Student: The surface to be covered runs across a helix, neighbouring strands and loops of a ubiquitin-like domain-containing protein from Helotiales.

Target sequence: MSDNGSPDRSSPPVKDKPETLSIKVKDQNNQEMTFKIKYTTKLEKVMAAYCKAQEIDIGTRRFLFEGHRIQKDDTPQSLEMEDDDMIDVFVEQQGGTQ

Starting minibinder: SEEQEKEISKILDEIVDLGEDLNEEDQAKFAANIIYFIAKKKGLSAEEIIKLFKLLIEKLRAKKAAKQQ

The two are predicted to dock like this:
Amino acid sequence: MSDNGSPDRSSPPVKDKPETLSIKVKDQNNQEMTFKIKYTTKLEKVMAAYCKAQEIDIGTRRFLFEGHRIQKDDTPQSLEMEDDDMIDVFVEQQGGTQ
Amino acid sequence: SEEQEKEISKILDEIVDLGEDLNEEDQAKFAANIIYFIAKKKGLSAEEIIKLFKLLIEKLRAKKAAKQQ
Repeated sequence: MSDNGSPDRSSPPVKDKPETLSIKVKDQNNQEMTFKIKYTTKLEKVMAAYCKAQEIDIGTRRFLFEGHRIQKDDTPQSLEMEDDDMIDVFVEQQGGTQ
Repeated sequence: SEEQEKEISKILDEIVDLGEDLNEEDQAKFAANIIYFIAKKKGLSAEEIIKLFKLLIEKLRAKKAAKQQ
């Protein structure tokens, strides 16, 4: 009667939005770190984890997604990020009229 | 190396907390990736890396027990 006992290993029936995505963080030396997070995870957590691993102060770096500086409350959901999207890391520069 | 181990233990605690929203498998992958990166940067030996993974497993088990209770 029921013969649907096969294990589902490679079935991507994405009717609902995936709960997690992979985010890459790439610096000026082309060094990448990959983070798997939820769409609701604040990107501040990703930036903090990156800085902890690199032993740097988060205030010395700026993190950009598609040229826009990532804000403290931004999430993959709010920025409409997709799997394998990339965050660029640059040394914080002092520029302007001071 | 005891000073180094204590420092990395503090970093592991923060990393585990940063990934707490993930399921157990993904949280372990999240933390392991960061441990690998730290080990490469600090030049840790294979023995030291194994100690860090054992410590990670202990922290994840403690966190799992706290969440279920």

Tutor: Every structure and outcome here is computed, not measured. Substitutions are in the binder, and each round is compared with the template, the best design so far. The starting design has no reliably placed complex.

Student: Would p.Glu7Tyr/p.Glu14Asn/p.Phe37Glu bind more weakly than the template, or more strongly?

Tutor: More weakly, the prediction says. Helix 1 loses two negative charges and helix 2 trades a ring for one, but no dependable contacts explain the loss.

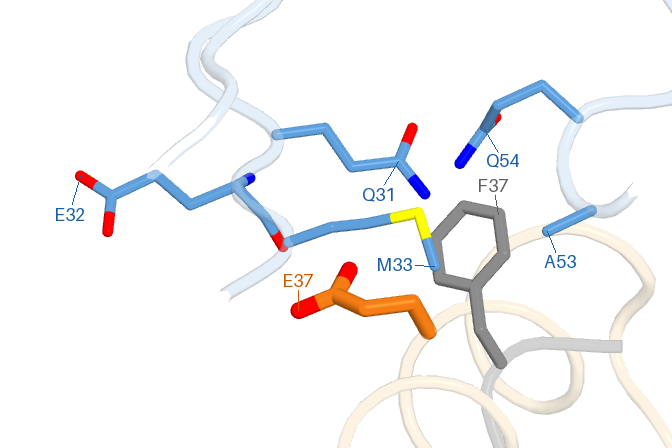
Binder p.Phe37Glu near target Met33 and Gln54, with the old side chain gray, the new orange and target residues blue. Here and below, any dashes link polar atoms that lie close in one sampled model; the text goes by what most predictions agree on, which may be fewer bonds.

Student: Hypothetically, would p.Leu18Val/p.Asp21Ala/p.Phe37Gln make binding worse or better?

Tutor: Worse, as modelled. Side chains shrink in helix 1 and the following loop, and position 37 turns polar. The docking stays uncertain.

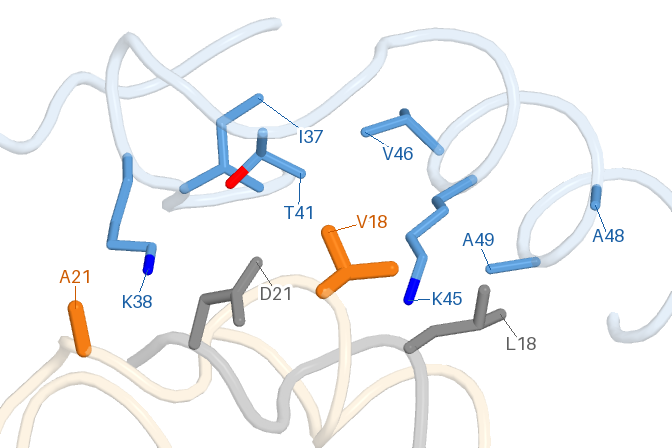
Binder p.Leu18Val/p.Asp21Ala near target Lys38, Lys45 and Val46.

Student: My colleague thinks p.Phe30Tyr/p.Phe37Glu/p.Ile38Ala binds more poorly. Is that true?

Tutor: The prediction agrees. Helix 2 gains polarity and loses hydrophobic bulk, with no trustworthy interface to show which matters.

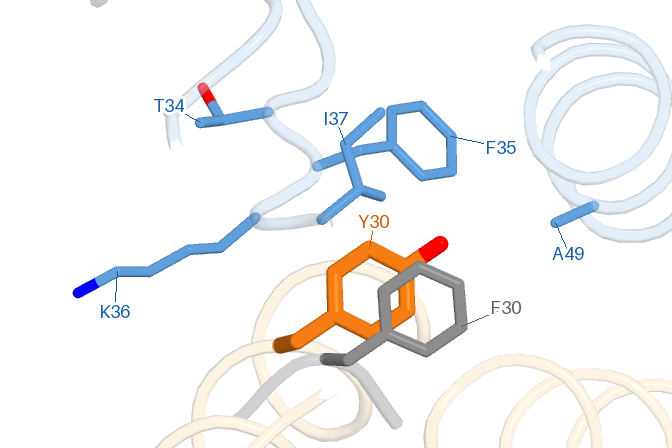
Binder p.Phe30Tyr near target Phe35 and Lys36.

Student: Is binding diminished with p.Glu20Asp/p.Phe37Glu/p.Ile38Ala?

Tutor: No, it is predicted to be comparable, so the template stays. Contacts do emerge: Glu37 meets target Met33, Ala38 meets target Ala53, and loop residue Asp20 grazes target Lys45.

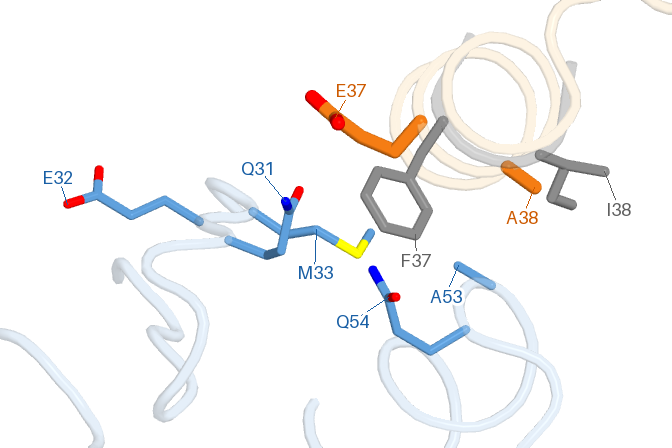
Binder p.Phe37Glu/p.Ile38Ala near target Met33, Ala53 and Gln54.

Student: Would p.Asp17Asn/p.Glu20Met/p.Phe37Ile bind more weakly or more strongly?

Tutor: More weakly, we expect. Two acids around the end of helix 1 go, and a branched chain replaces the ring at 37. No reliable placement reveals why.

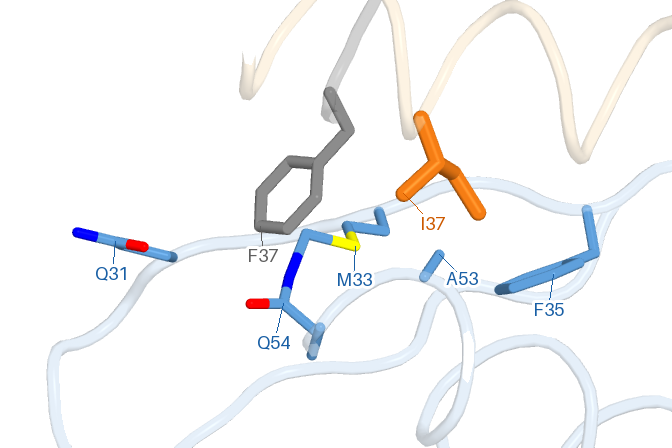
Binder p.Phe37Ile near target Met33, Ala53 and Gln54.

Student: Would p.Glu14Ile/p.Leu18Val/p.Ile38Phe make things worse or better?

Tutor: Neither, by prediction, and the template is unchanged. Helix 1 now lies along the target helix, Ile14 against target Ala49 and Lys52, Val18 against target Lys45. Phe38 only brushes target Lys52 and Ala53. Lysine's hydrocarbon stem can accommodate such nonpolar neighbours.

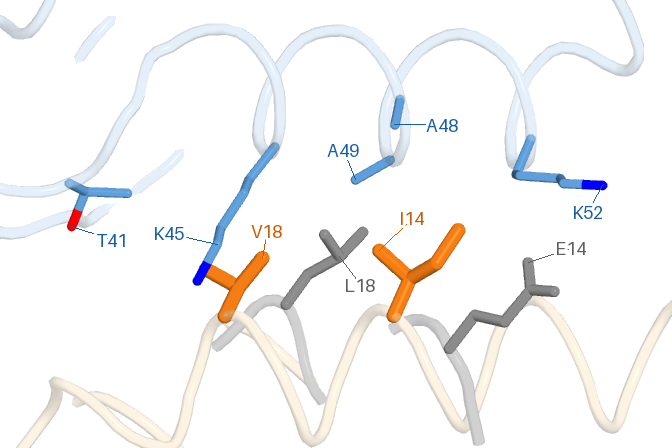
Binder p.Glu14Ile/p.Leu18Val near target Lys45, Ala49 and Lys52.

Student: Is my colleague justified in thinking p.Glu14Asp/p.Leu22Tyr/p.Ile34Met binds more poorly?

Tutor: Yes, as computed. An acid shortens, the loop gains a ring and helix 2 gains a flexible chain, but their partners remain unresolved.

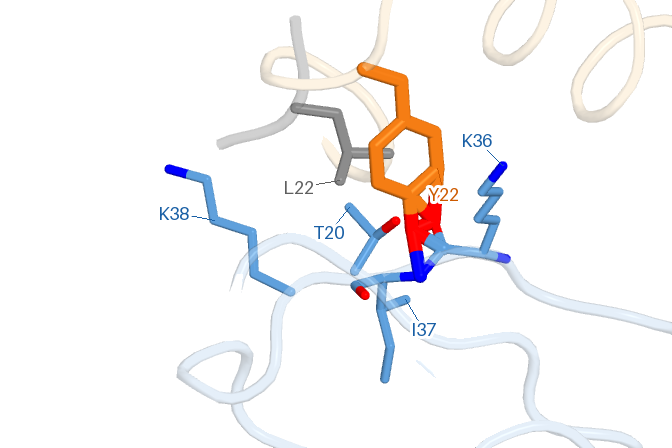
Binder p.Leu22Tyr near target Lys36, Ile37 and Lys38.

Student: Is binding diminished with p.Asp17Gln/p.Leu18Gln/p.Ile38Trp?

Tutor: Yes, predicted binding falls. Helix 1 swaps an acid and a hydrophobe for amides, and position 38 grows bulky. Without a settled complex, the cause is unclear.

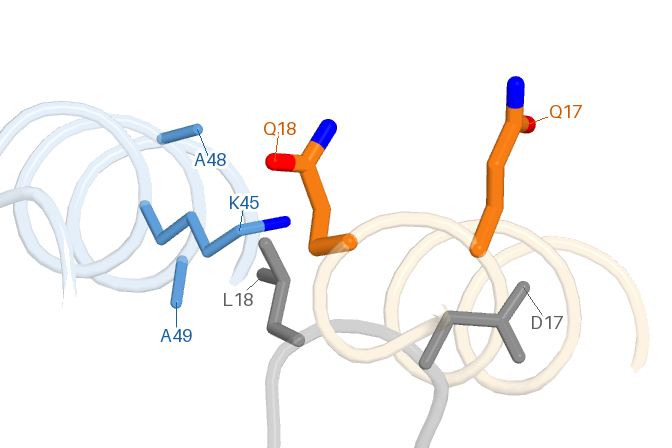
Binder p.Asp17Gln/p.Leu18Gln near target Lys45, Ala48 and Ala49.

Student: Would p.Asp26Glu/p.Ile34Met/p.Ile38Met be weaker or stronger?

Tutor: Weaker, in the model. These helix 2 substitutions preserve charge while adding length and flexibility. Again, there are no firm contacts to interpret.

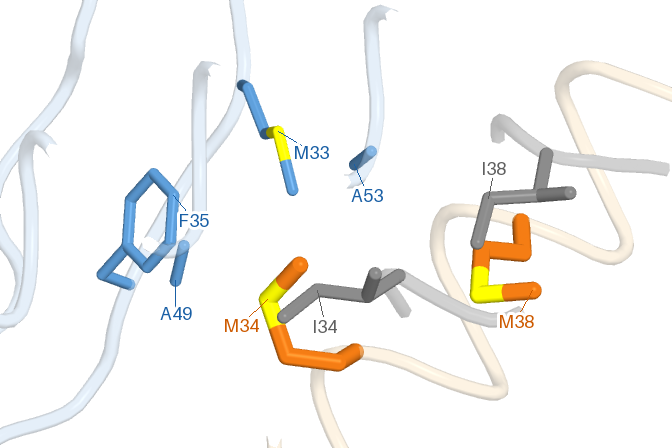
Binder p.Ile34Met/p.Ile38Met near target Met33, Phe35 and Ala53.

Student: Suppose we make p.Glu20Asn/p.Asp21Ser/p.Leu22Asp. Worse or better?

Tutor: Predicted worse. The loop loses two acids and its leucine becomes charged. The binder's position stays doubtful, and we still hold the starting design.

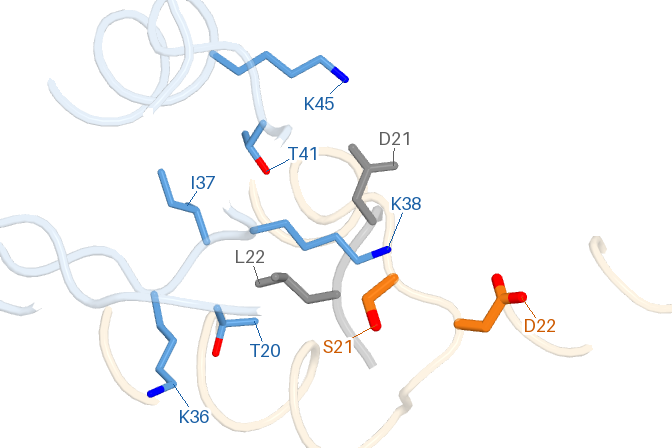
Binder p.Asp21Ser/p.Leu22Asp near target Ile37, Lys38 and Lys45.

Student: My colleague suspects p.Phe37Glu/p.Lys42Phe/p.Phe53Tyr binds more poorly. Your opinion?

Tutor: No, it is predicted to bind far more strongly and becomes the template. An interface takes shape: Glu37 rests on target Met33 and hydrogen-bonds to target Gln54, while Phe42, in helix 2, lies against target Glu55. Tyr53, in helix 3, makes no lasting target contact. Glu37 brought no gain in earlier combinations, so the other substitutions probably matter, though neither is isolated.

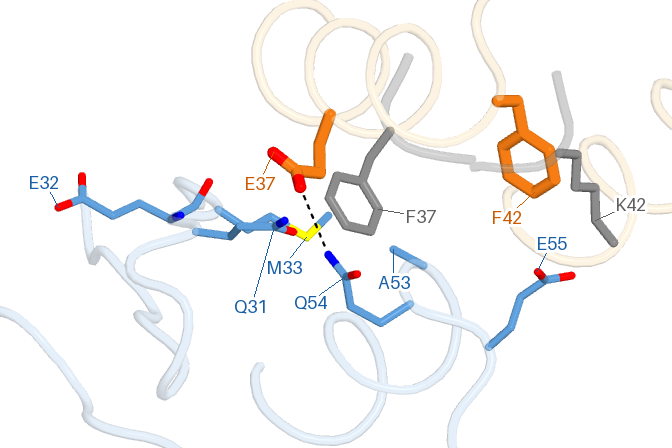
Binder p.Phe37Glu/p.Lys42Phe near target Met33, Gln54 and Glu55.

Student: Is binding diminished with p.Ile11Ser/p.Asn33Gln/p.Glu37Ile?

Tutor: Yes, greatly, by prediction, and the docking becomes unreliable. Ile11 of helix 1 had covered target Lys52, Ala53 and Glu55, and Asn33 of helix 2 had met target Thr34. Small, polar serine probably cannot fill in for Ile11, though Ile37 also forfeits the hydrogen bond to target Gln54.

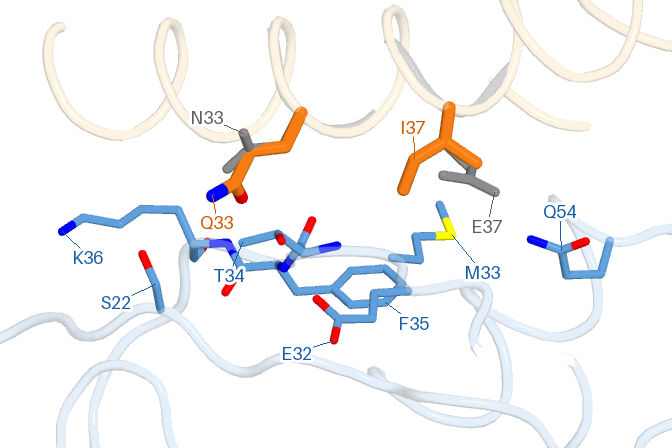
Binder p.Asn33Gln/p.Glu37Ile laid onto the template's pose, near target Met33, Thr34 and Gln54.

Student: Would p.Ala28Arg/p.Lys29Val/p.Glu37Phe bind more weakly or more strongly?

Tutor: More strongly, the model suggests, making it the template. In helix 2, Val29 keeps Lys29's contact with target Lys36 without the clash of positive charges. The restored Phe37 gives up the hydrogen bond but spans target Met33, Ala53 and Gln54. Either could help, and Glu37 is evidently dispensable. Arg28, like the alanine, has no steady target partner. Elsewhere, Asp21 reaches target Lys38 and Ile15 leaves target Ala53.

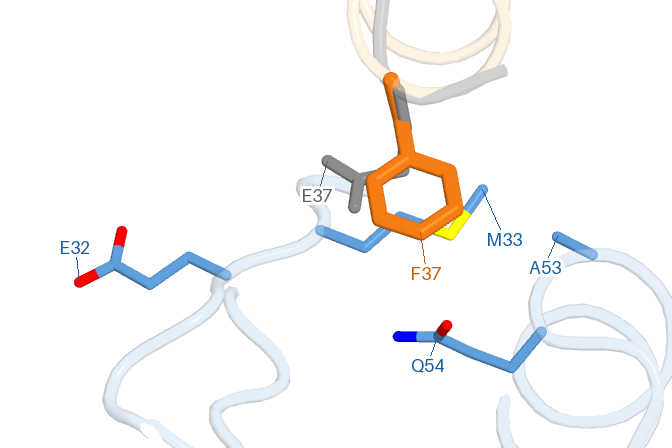
Binder p.Glu37Phe near target Met33, Ala53 and Gln54.

Student: Would p.Leu18Thr/p.Asp26Ser/p.Phe37Leu leave it worse or better?

Tutor: Far worse, as predicted, with no dependable complex. Leu18 had nestled against target Phe35, Ile37, Lys45 and Val46, a largely greasy patch that may suit a hydroxyl poorly. Asp26 had hydrogen-bonded to target Thr20 beside target Lys36, and leucine is smaller than Phe37's ring. Any of these could be responsible.

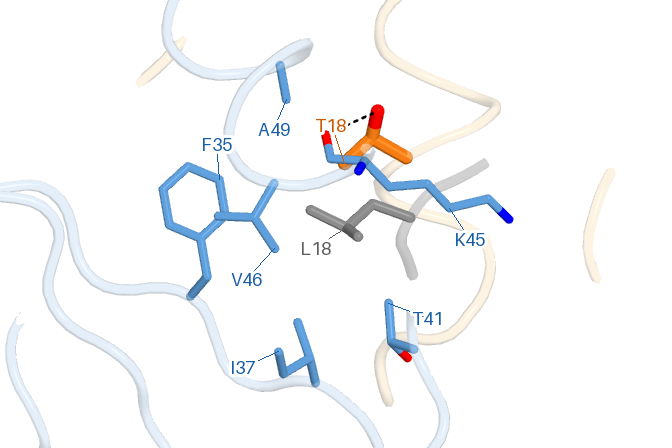
Binder p.Leu18Thr near target Phe35, Ile37, Lys45 and Val46.

Student: Does p.Asp26Ala/p.Phe30Thr/p.Phe42Val bind more poorly, as my colleague believes?

Tutor: Yes, much more poorly in the model, and its placement is uncertain. Alanine cannot make Asp26's side-chain hydrogen bond to target Thr20, and threonine lacks the ring Phe30 laid on target Lys36. Phe42 had only skimmed target Glu55. Two large losses now involve Asp26, which suggests it matters without proving it.

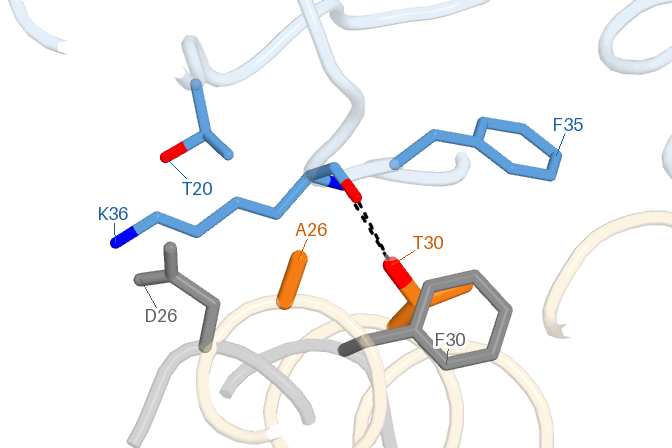
Binder p.Asp26Ala/p.Phe30Thr near target Thr20 and Lys36.

Student: Is binding diminished with p.Val29Glu/p.Ile34Val/p.Lys41Asp?

Tutor: Yes, predicted binding drops, although Glu29 adds a salt bridge to target Lys36. Shortening Ile34 shifts its contact from target Phe35 to target Met33. Lys41, further along helix 2, had lain against target Gln54 and Glu55, whereas Asp41 just grazes target Ala53. Lost packing, or an acid near target Glu55, may outweigh the bridge.

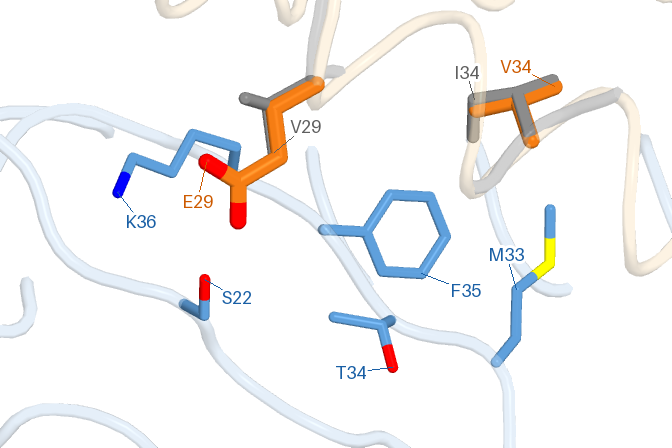
Binder p.Val29Glu/p.Ile34Val near target Met33, Phe35 and Lys36.

Student: Would p.Ile11Ser/p.Asp21Lys/p.Ile38Leu be weaker or stronger?

Tutor: Far weaker, we predict, with the docking unresolved. Ile11 had covered target Ala53 and Glu55, and serine there again accompanies a large loss. Asp21 had touched target Lys38, with a backbone hydrogen bond, so lysine there could be repelled. Ile38 had only lightly met target Ala53.

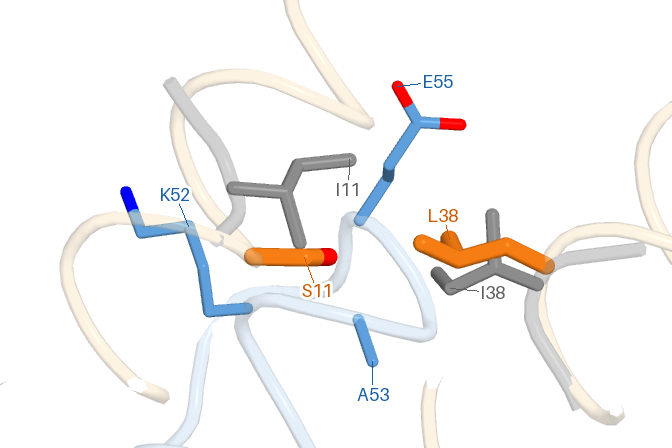
Binder p.Ile11Ser/p.Ile38Leu laid onto the template's pose, near target Lys52, Ala53 and Glu55.

Student: Would p.Glu7Arg/p.Glu14Thr/p.Leu18Val make binding worse or better?

Tutor: Better, by prediction, so it becomes the template. Glu7 had sat near the like-charged target Glu55, and Arg7 forms a salt bridge instead, a plausible source of the gain. Thr14 keeps the contact with target Lys52. Val18 stays on target Lys45 and Val46 but no longer reaches target Phe35 and Ile37. The loop also gains salt bridges, Glu20 to target Lys45 and Asp21 to target Lys38.

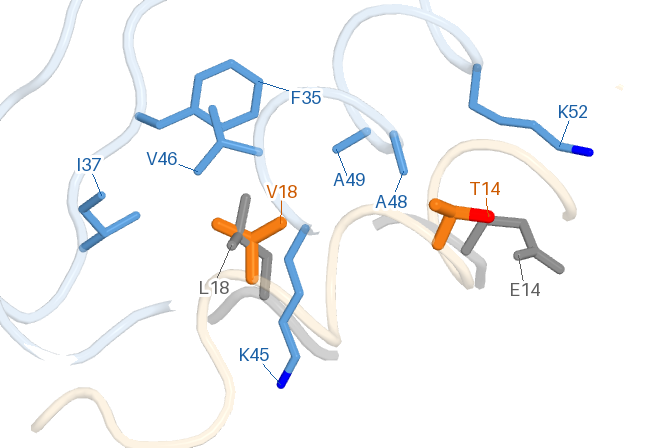
Binder p.Glu14Thr/p.Leu18Val near target Lys45, Val46 and Lys52.

Student: Which design is best overall?

Tutor: That one. It is predicted to bind far better than the start, through a confidently modelled interface.

Its sequence is: SEEQEKRISKILDTIVDVGEDLNEEDQRVFAANIIYFIAKKFGLSAEEIIKLYKLLIEKLRAKKAAKQQ

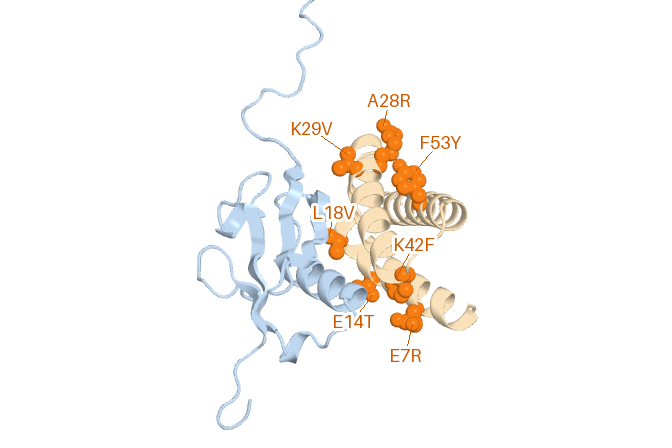
The final complex, with the target pale blue, the binder pale orange and side chains that differ from the start as orange spheres.

Student: What does this target want from a binder?

Tutor: The predictions favor a nonpolar centre with matched charges around it, though substitutions came in threes and individual roles are inferred. Helix 1 sets Ile11, Thr14, Ile15 and Val18 along the target helix, and Leu22 meets target Ile37. Helix 2 puts Val29 and Phe30 on target Lys36, Asn33 on target Thr34, Ile34 on target Phe35, and Phe37 across target Met33, Ala53 and Gln54.

At the edges, they favor basic Arg7 and Lys41 near target Glu55, acids at 20 and 21 for target Lys45 and Lys38, and Asp26 hydrogen-bonding to target Thr20. Phe42 and Tyr53 are worth keeping, though their contribution is unexplained. The models argue against like charges facing each other, polar residues at 11 or 18, and trimming the side chains at 26, 30 or 34.